# A helical minibinder against a phage coil-containing protein

The starting design was a helical minibinder of 82 residues, lying across a helix and a neighbouring loop of its target, a coil-containing protein from an unclassified Caudoviricetes virus. All structures and outcomes here came from modelling, so they are plausible forecasts that no experiment has checked.

Target: MKVENLAAKRFFIQCEDELFDLLPASGVVELPTGADKDYLNALAKQGRVRIHDALEIEDAVIFEPKEDDERELLETEYEILSGKKADGRWSDERLKEEIENLSE

Starting binder: SRMKRAIRRLIRILRVLLRMGDRVTMNQLRAFGKYAVMALARFSPAIAREAQRHGRRNMAAGLSKREYILRNIRYYERLDAQ

Modelled complex:
Amino acid sequence: MKVENLAAKRFFIQCEDELFDLLPASGVVELPTGADKDYLNALAKQGRVRIHDALEIEDAVIFEPKEDDERELLETEYEILSGKKADGRWSDERLKEEIENLSE
Amino acid sequence: SRMKRAIRRLIRILRVLLRMGDRVTMNQLRAFGKYAVMALARFSPAIAREAQRHGRRNMAAGLSKREYILRNIRYYERLDAQ
């Protein structure tokens, strides 16, 4: 877990077997294993730290695919390749064509 | 219509992202992770869960965007070889 202390004071973060000293002005710091996430989340809510977490993936929805999700997959692919949201007015054929153009 | 076709499509997308270089945003990489899990879950929820763990582990590793993409390419190439 990577965190950044945004405040002017230090925070002591309880980890699995140590109390980590999170110093001010230390940039992004990798915390030891088992860092107290509840405390860190409270500090982040207060604007005192910034948590640089790994990407979160929506587990439950993703593992239960919808049979008519082809449009959603196409729109997501376009978003990945272009960095922009697909136009909802485009036909599926138009969307496939735009994806092909971006894929070269 | 087989899972290997889906895996090869994922590899193709990753190669496009690799060519884009520094223009790739973290949001695009997160969207790829979501897309990969959705695409694989249609065939095997177990494989989709493993792919999700791989992506999350590598995102947390502090890699550059280029290195993250390269590791994903290697992962899916190995999966395609099975």
């Amino acid at each position: 877990m990577k965190v950044e202390n945004l405040a002017a004071k230090r925070f002591f973060i309880q980890c699995e077997d140590e109390l980590f000293d999170l110093l001010p002005a230390s940039g992004v710091v990798e915390l030891p294993t088992g860092a107290d996430k509840d405390y860190l989340n409270a500090l982040a809510k207060q604007g005192r730290v910034r948590i640089h977490d790994a990407l979160e993936i929506e587990d439950a929805v993703i593992f239960e695919p919808k049979e008519d999700d082809e449009r959603e997959l196409l729109e997501t692919e376009y978003e990945i390749l272009s960095g922009k949201k697909a136009d909802g007015r485009w036909s599926d054929e138009r969307l496939k064509e735009e994806i092909e153009n971006l894929s070269e | 219509s087989r899972m290997k076709r889906a895996i090869r499509r994922l590899i193709r997308i990753l190669r496009v992202l690799l060519r884009m270089g520094d223009r790739v945003t973290m949001n695009q990489l997160r969207a790829f992770g979501k897309y990969a899990v959705m695409a694989l879950a249609r065939f095997s929820p177990a494989i989709a869960r493993e792919a999700q763990r791989h992506g999350r582990r590598n995102m947390a590793a502090g890699l550059s965007k280029r290195e993250y993409i390269l590791r994903n390419i290697r992962y899916y190439e190995r999966l395609d070889a099975q």

Binder helices 1 and 2 formed most of the interface. I13, L17, F32, Y35 and M38 covered the target helix running from L73 to I80, with R9 forming a salt bridge to target E77. Binder V37 and A41 met F63 in the target loop, and R56, on helix 3, paired with target D59.

## The edges of the interface

The first variant combined I13->L, R19->F and Q28->D, and computed binding went down. Binder I13 had rested against target E77, while R19 and Q28 had hydrogen-bonded to the backbone of target S103 and I80, respectively. Neither phenylalanine nor aspartate would normally donate such a bond, but the model found no reliable placement, and no single swap could be blamed.

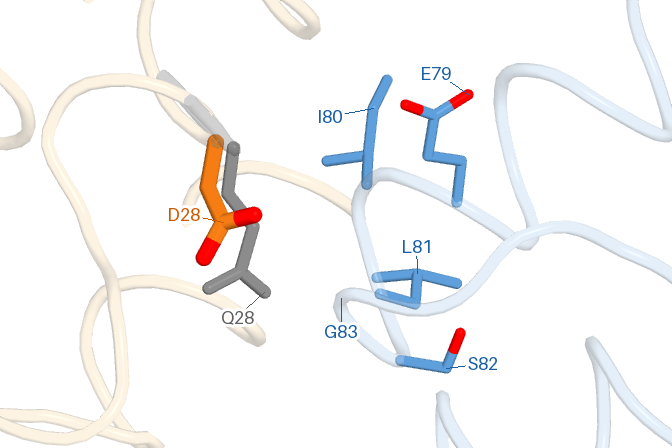
Q28->D near target I80 and G83, on the earlier pose, with the old side chain gray, the new one orange and target residues blue. The close-ups each come from a single predicted structure, whose polar contacts are dashed; the text goes by what most predictions agree on, which may be fewer bonds.

With R9->H, H54->F and R57->N, computed binding went up. H9 replaced the salt bridge to target E77 with a hydrogen bond and close packing. Binder position 54 had no stable contact before or after, and N57 only grazed target K2 and E30. The binder also shifted, bringing K34 and M38 to target E72. The credit could not be divided, and all three swaps entered the incumbent, the best design so far.

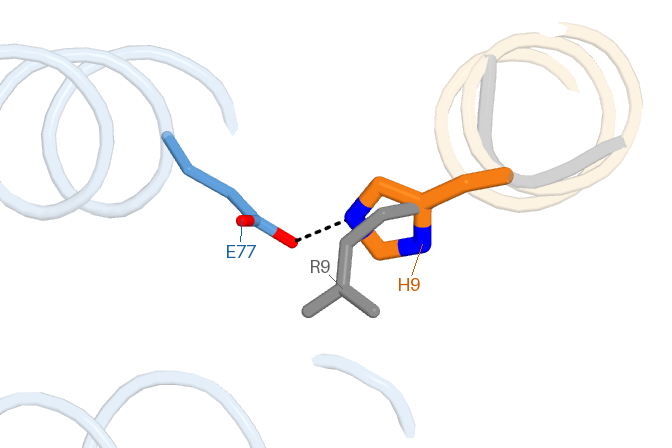
R9->H beside target E77, with the old binder laid onto the new pose.

R49->M, on helix 3, left computed binding about level. The arginine had brushed target I62 and F63, whereas methionine leaned on target D59 in a shifted pose. One peripheral contact had apparently replaced another, and the incumbent stayed.

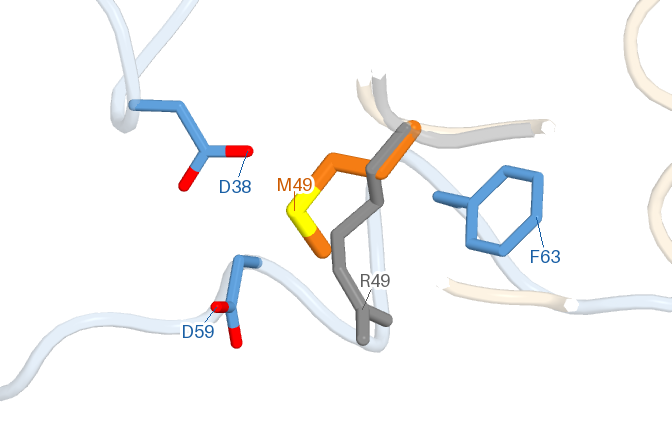
R49->M near target D59 and F63, with the old binder laid onto the new pose.

## The target helix and its flanks

Computed binding fell with I13->N, and the binder no longer docked convincingly. Isoleucine had lain against target E77, close to I80 and L81. A small polar amide was probably a poor cover for that largely greasy surface.

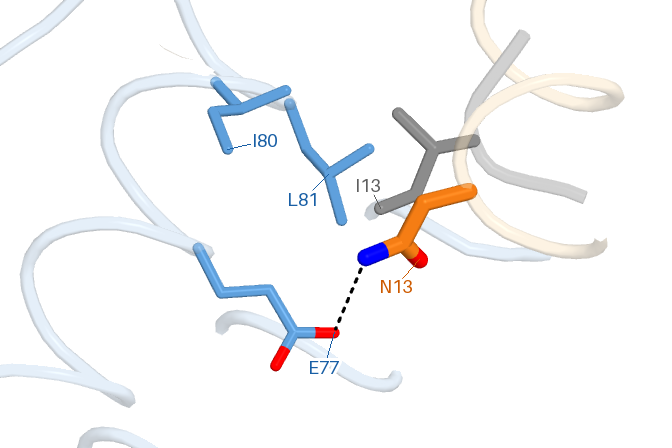
I13->N beside target E77, I80 and L81.

M38->E also lowered computed binding. The methionine had stretched across target E72, L73 and T76, while the variant had no dependable pose. Glutamate presumably sacrificed nonpolar packing and brought a negative charge up against target E72.

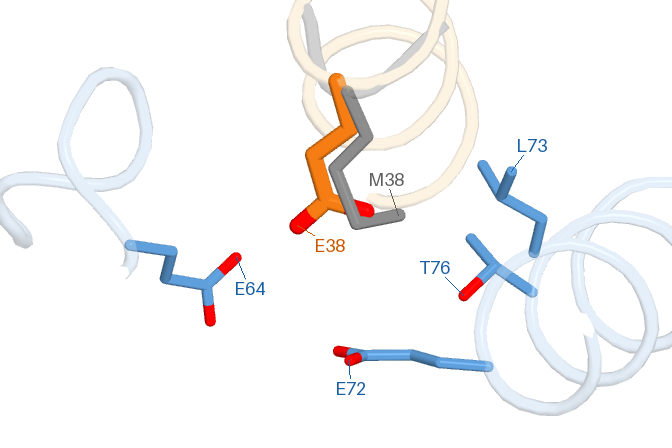
M38->E near target E72, L73 and T76, on the earlier pose.

Together, Q28->F, Q52->L and N57->Y sent computed binding far down, leaving the placement uncertain. Q28 had bonded to the target I80 backbone and touched G83, Q52 had rested on target I62, and N57 had skimmed target K2 and E30. Every swap removed an amide, and any of them could have contributed.

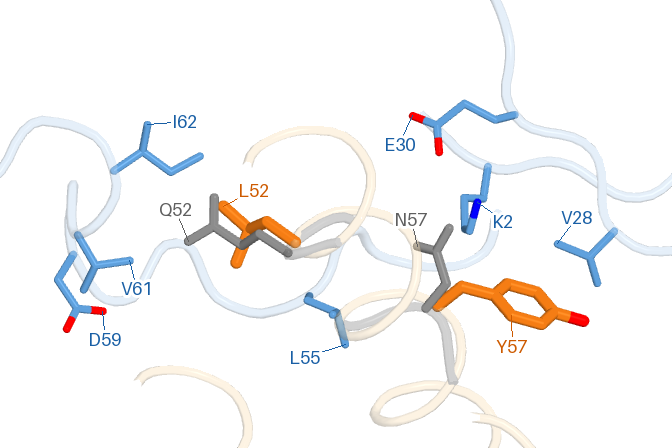
Q52->L and N57->Y near target I62, K2 and E30, on the earlier pose.

For Q28->I, Y35->E and R56->H, computed binding dropped steeply, again without a credible pose. Binder Y35 had spanned target L73, T76, E77 and I80 and hydrogen-bonded to E77, so an acid in place of that ring was an obvious suspect. However, Q28 lost its bonding amide too, and R56 had been loosely touching target E56 to E58.

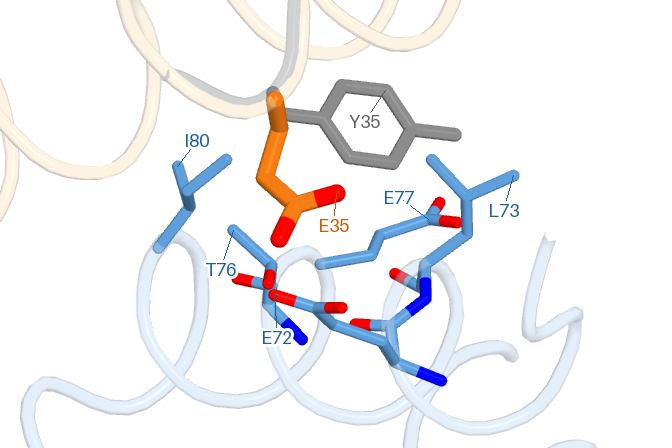
Y35->E against target L73, T76, E77 and I80, on the earlier pose.

Q28->N alone brought computed binding far down, and the model could not settle the complex. Asparagine keeps the amide but is one methylene shorter. Glutamine's reach to the target I80 backbone, at the end of the helix, therefore seemed important, consistent with the losses in every other variant altered here.

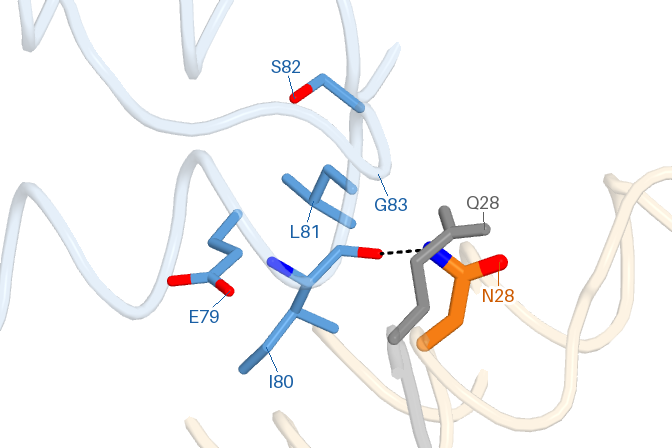
Q28->N beside target I80 and G83.

Computed binding went sharply down with I13->E, which gave no trustworthy pose. Like asparagine, glutamate removed the hydrophobic surface that had met target E77. It also set acid against acid, which may explain the larger penalty.

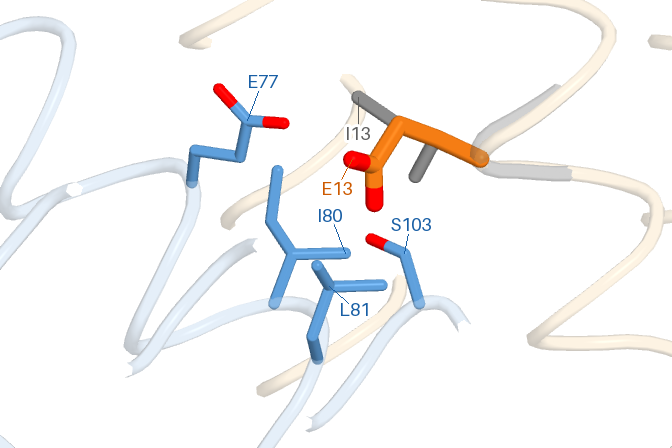
I13->E near target E77, I80 and L81, on the earlier pose.

The pair M38->K and R56->K reduced computed binding and left docking unresolved. Lysine at 38 might have complemented target E72, but it replaced methionine's contact with L73 and T76 as well. With either charge faring poorly, the position seemed to prefer a nonpolar chain, although the swap at R56, then a marginal contact, clouded this comparison.

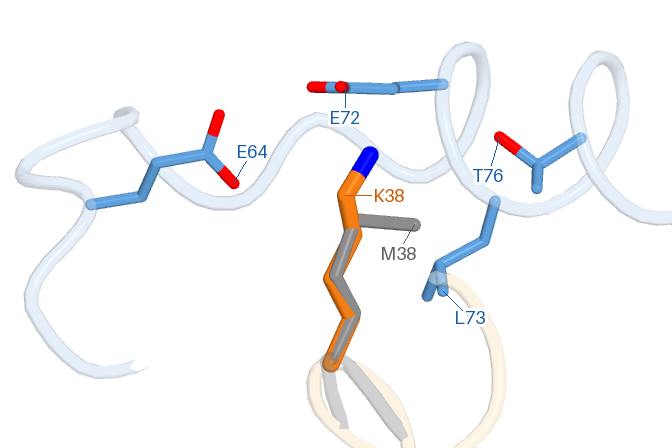
M38->K near target E72, L73 and T76, on the earlier pose.

## The target's loop and N-terminal region

R19->N, Q52->L and A60->Y took computed binding down, with no clear placement. In the incumbent, R19 had just reached target S103 and E104, Q52 had lain on target I62, and A60 had no lasting partner. These modest contacts did not explain the loss.

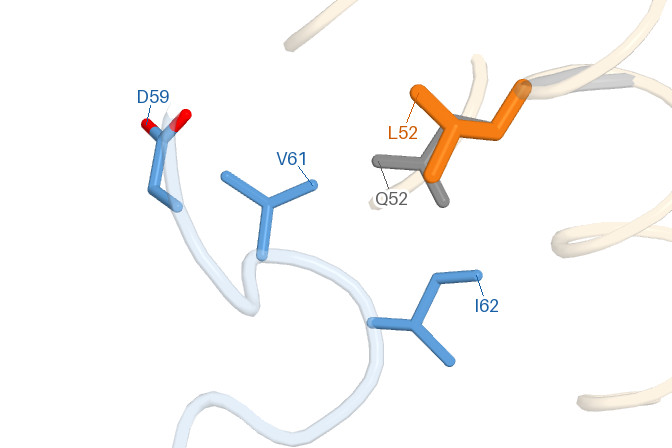
Q52->L near target V61 and I62, on the earlier pose.

Computed binding rose with V37->T. Valine had scarcely met target V61 and I62, and threonine held no steady contact, but the pose moved and binder K34 settled against target T76. The benefit was perhaps indirect, and T37 was carried forward.

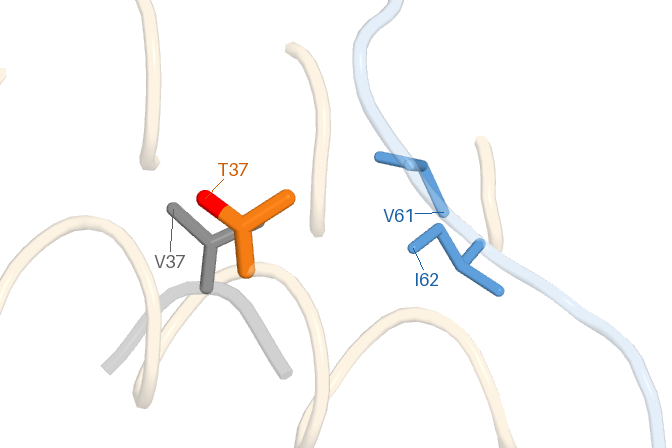
V37->T near target V61 and I62.

R71->Y, on helix 4, raised computed binding further. Where arginine had found no regular partner, tyrosine lay against target E4, A25 and G27 and hydrogen-bonded to E4. A flat ring suits the shallow surface that alanine and glycine offer. Elsewhere, binder R42 reached target L73, and R53 paired with target D59 while approaching the like-charged K2. This variant became the incumbent.

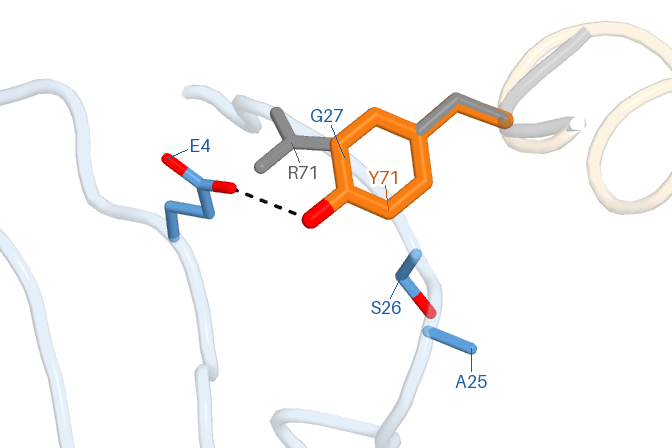
R71->Y against target E4, A25 and G27, with the old binder laid onto the new pose.

Combining A31->L, P45->K and R56->K pushed computed binding down. Leucine extended alanine's contact with target E79 to I80, and K45 formed a salt bridge with target E64 where proline had only grazed the loop. But K56 lost arginine's hold on target I57 and the E58 backbone, while binder F32 left target I80 and N57 lost a hydrogen bond to target K2. The losses evidently outweighed the gains.

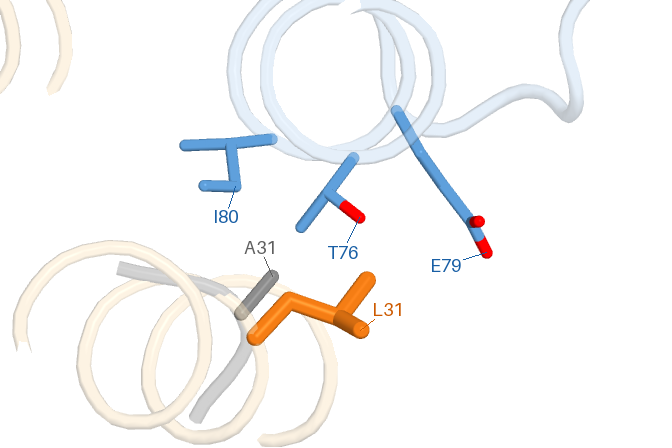
A31->L beside target E79 and I80.

When L10->A accompanied A31->L, computed binding went up. Binder position 10 had no steady target contact either way. L31 again reached target E79 and I80, with Q28 closing on I80 as F32 withdrew. Binder R49 met target A60 and Q52 bonded to the target V61 backbone, although Y35 and R56 lost their bonds to target E77 and E58. Both swaps were kept. Leucine's added packing was a plausible but unisolated cause, and the previous loss now pointed toward the lysines.

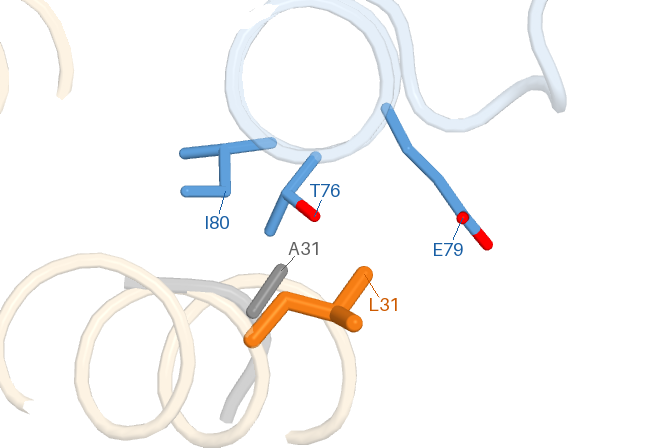
A31->L next to target T76, E79 and I80.

## Binder helices 3 and 4

Computed binding hardly moved with R49->K. Contact passed from target A60 to F63, and the incumbent was retained. Like methionine earlier, lysine suggested that this position tolerated different long, flexible chains.

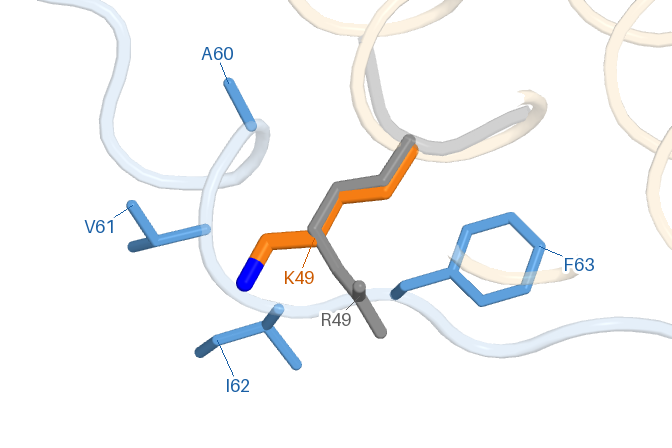
R49->K near target A60 and F63.

R56->A lowered computed binding. Arginine had lain along target I57 and hydrogen-bonded to the D59 backbone, whereas alanine only brushed target I57 and A60. Binder R49 also lost its contact. Arginine's length and hydrogen-bond donors probably helped hold this acidic loop.

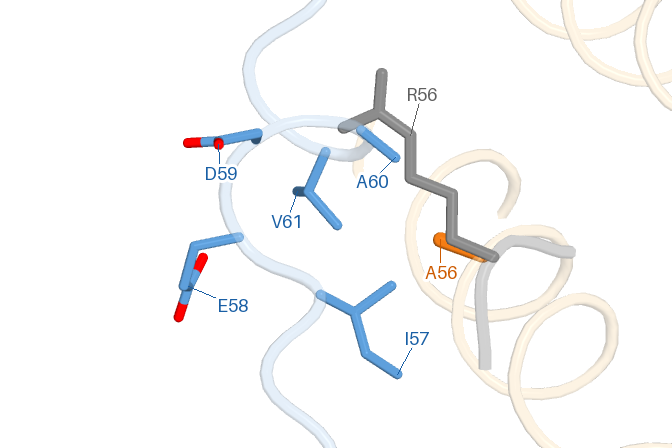
R56->A beside target I57, D59 and A60.

The reversal Y71->R drove computed binding far down. Arginine formed a salt bridge with target E4 and still touched G27, but it lost A25, and binder R49 and Q52 let go of the target loop. Charge pairing apparently could not replace the ring's fit.

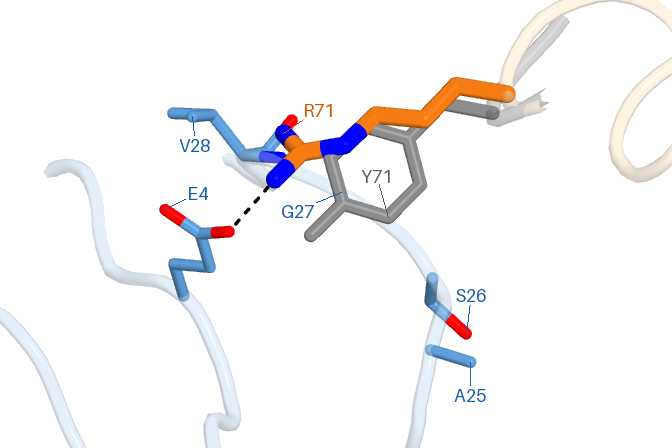
Y71->R near target E4, A25 and G27.

With F54->N, computed binding fell a long way. Phenylalanine had only skimmed target S26, G27 and V28, and asparagine had no stable contact. Yet the pose shifted: binder R19, R49 and Q52 lost their earlier contacts, while A41, R42 and Q52 found new ones. The local contacts did not account for so large an effect, so the ring may have supported the binder's own fold.

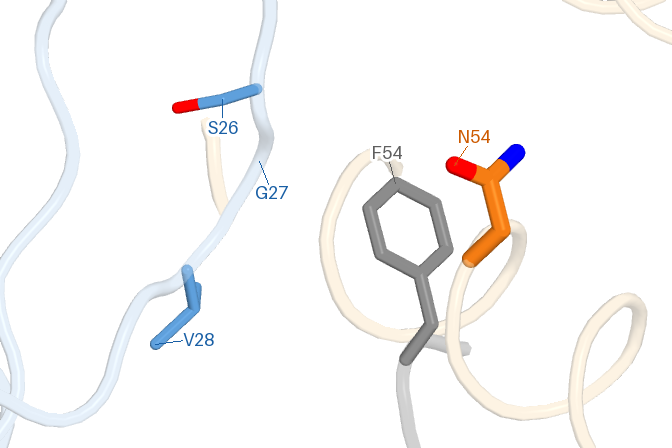
F54->N near target S26, G27 and V28.

## The complete interface

The best design carried R9->H, L10->A, A31->L, V37->T, H54->F, R57->N and R71->Y. Its computed binding was far above that of the start, and its interface was modelled with confidence.

Final binder: SRMKRAIRHAIRILRVLLRMGDRVTMNQLRLFGKYATMALARFSPAIAREAQRFGRNNMAAGLSKREYILYNIRYYERLDAQ

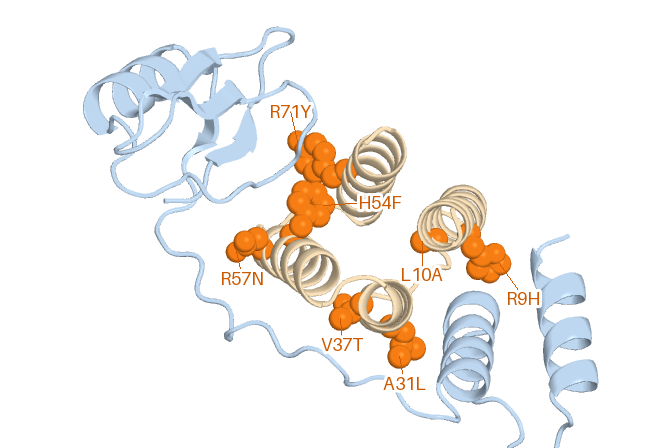
The final complex, with the target pale blue, the binder pale orange and side chains that differ from the start as orange spheres.

The predictions favored nonpolar coverage of the target helix, despite its many acids. Binder I13 and M38 had the clearest support, with L17, L31 and Y35 completing the patch around target I80. Glutamine at binder position 28 supplied the reach to bond with that helix's backbone, while H9 and K34 met target E77 and E72.

Beyond the helix, the model favored arginine at binder position 56 for the target loop, tyrosine at 71 for the surface around target E4, A25 and G27, and phenylalanine over asparagine at 54. Position 49 was permissive. The predictions argued against polar or charged residues at 13 and 38, shortening Q28 or R56, and giving up the ring at 71 for a salt bridge.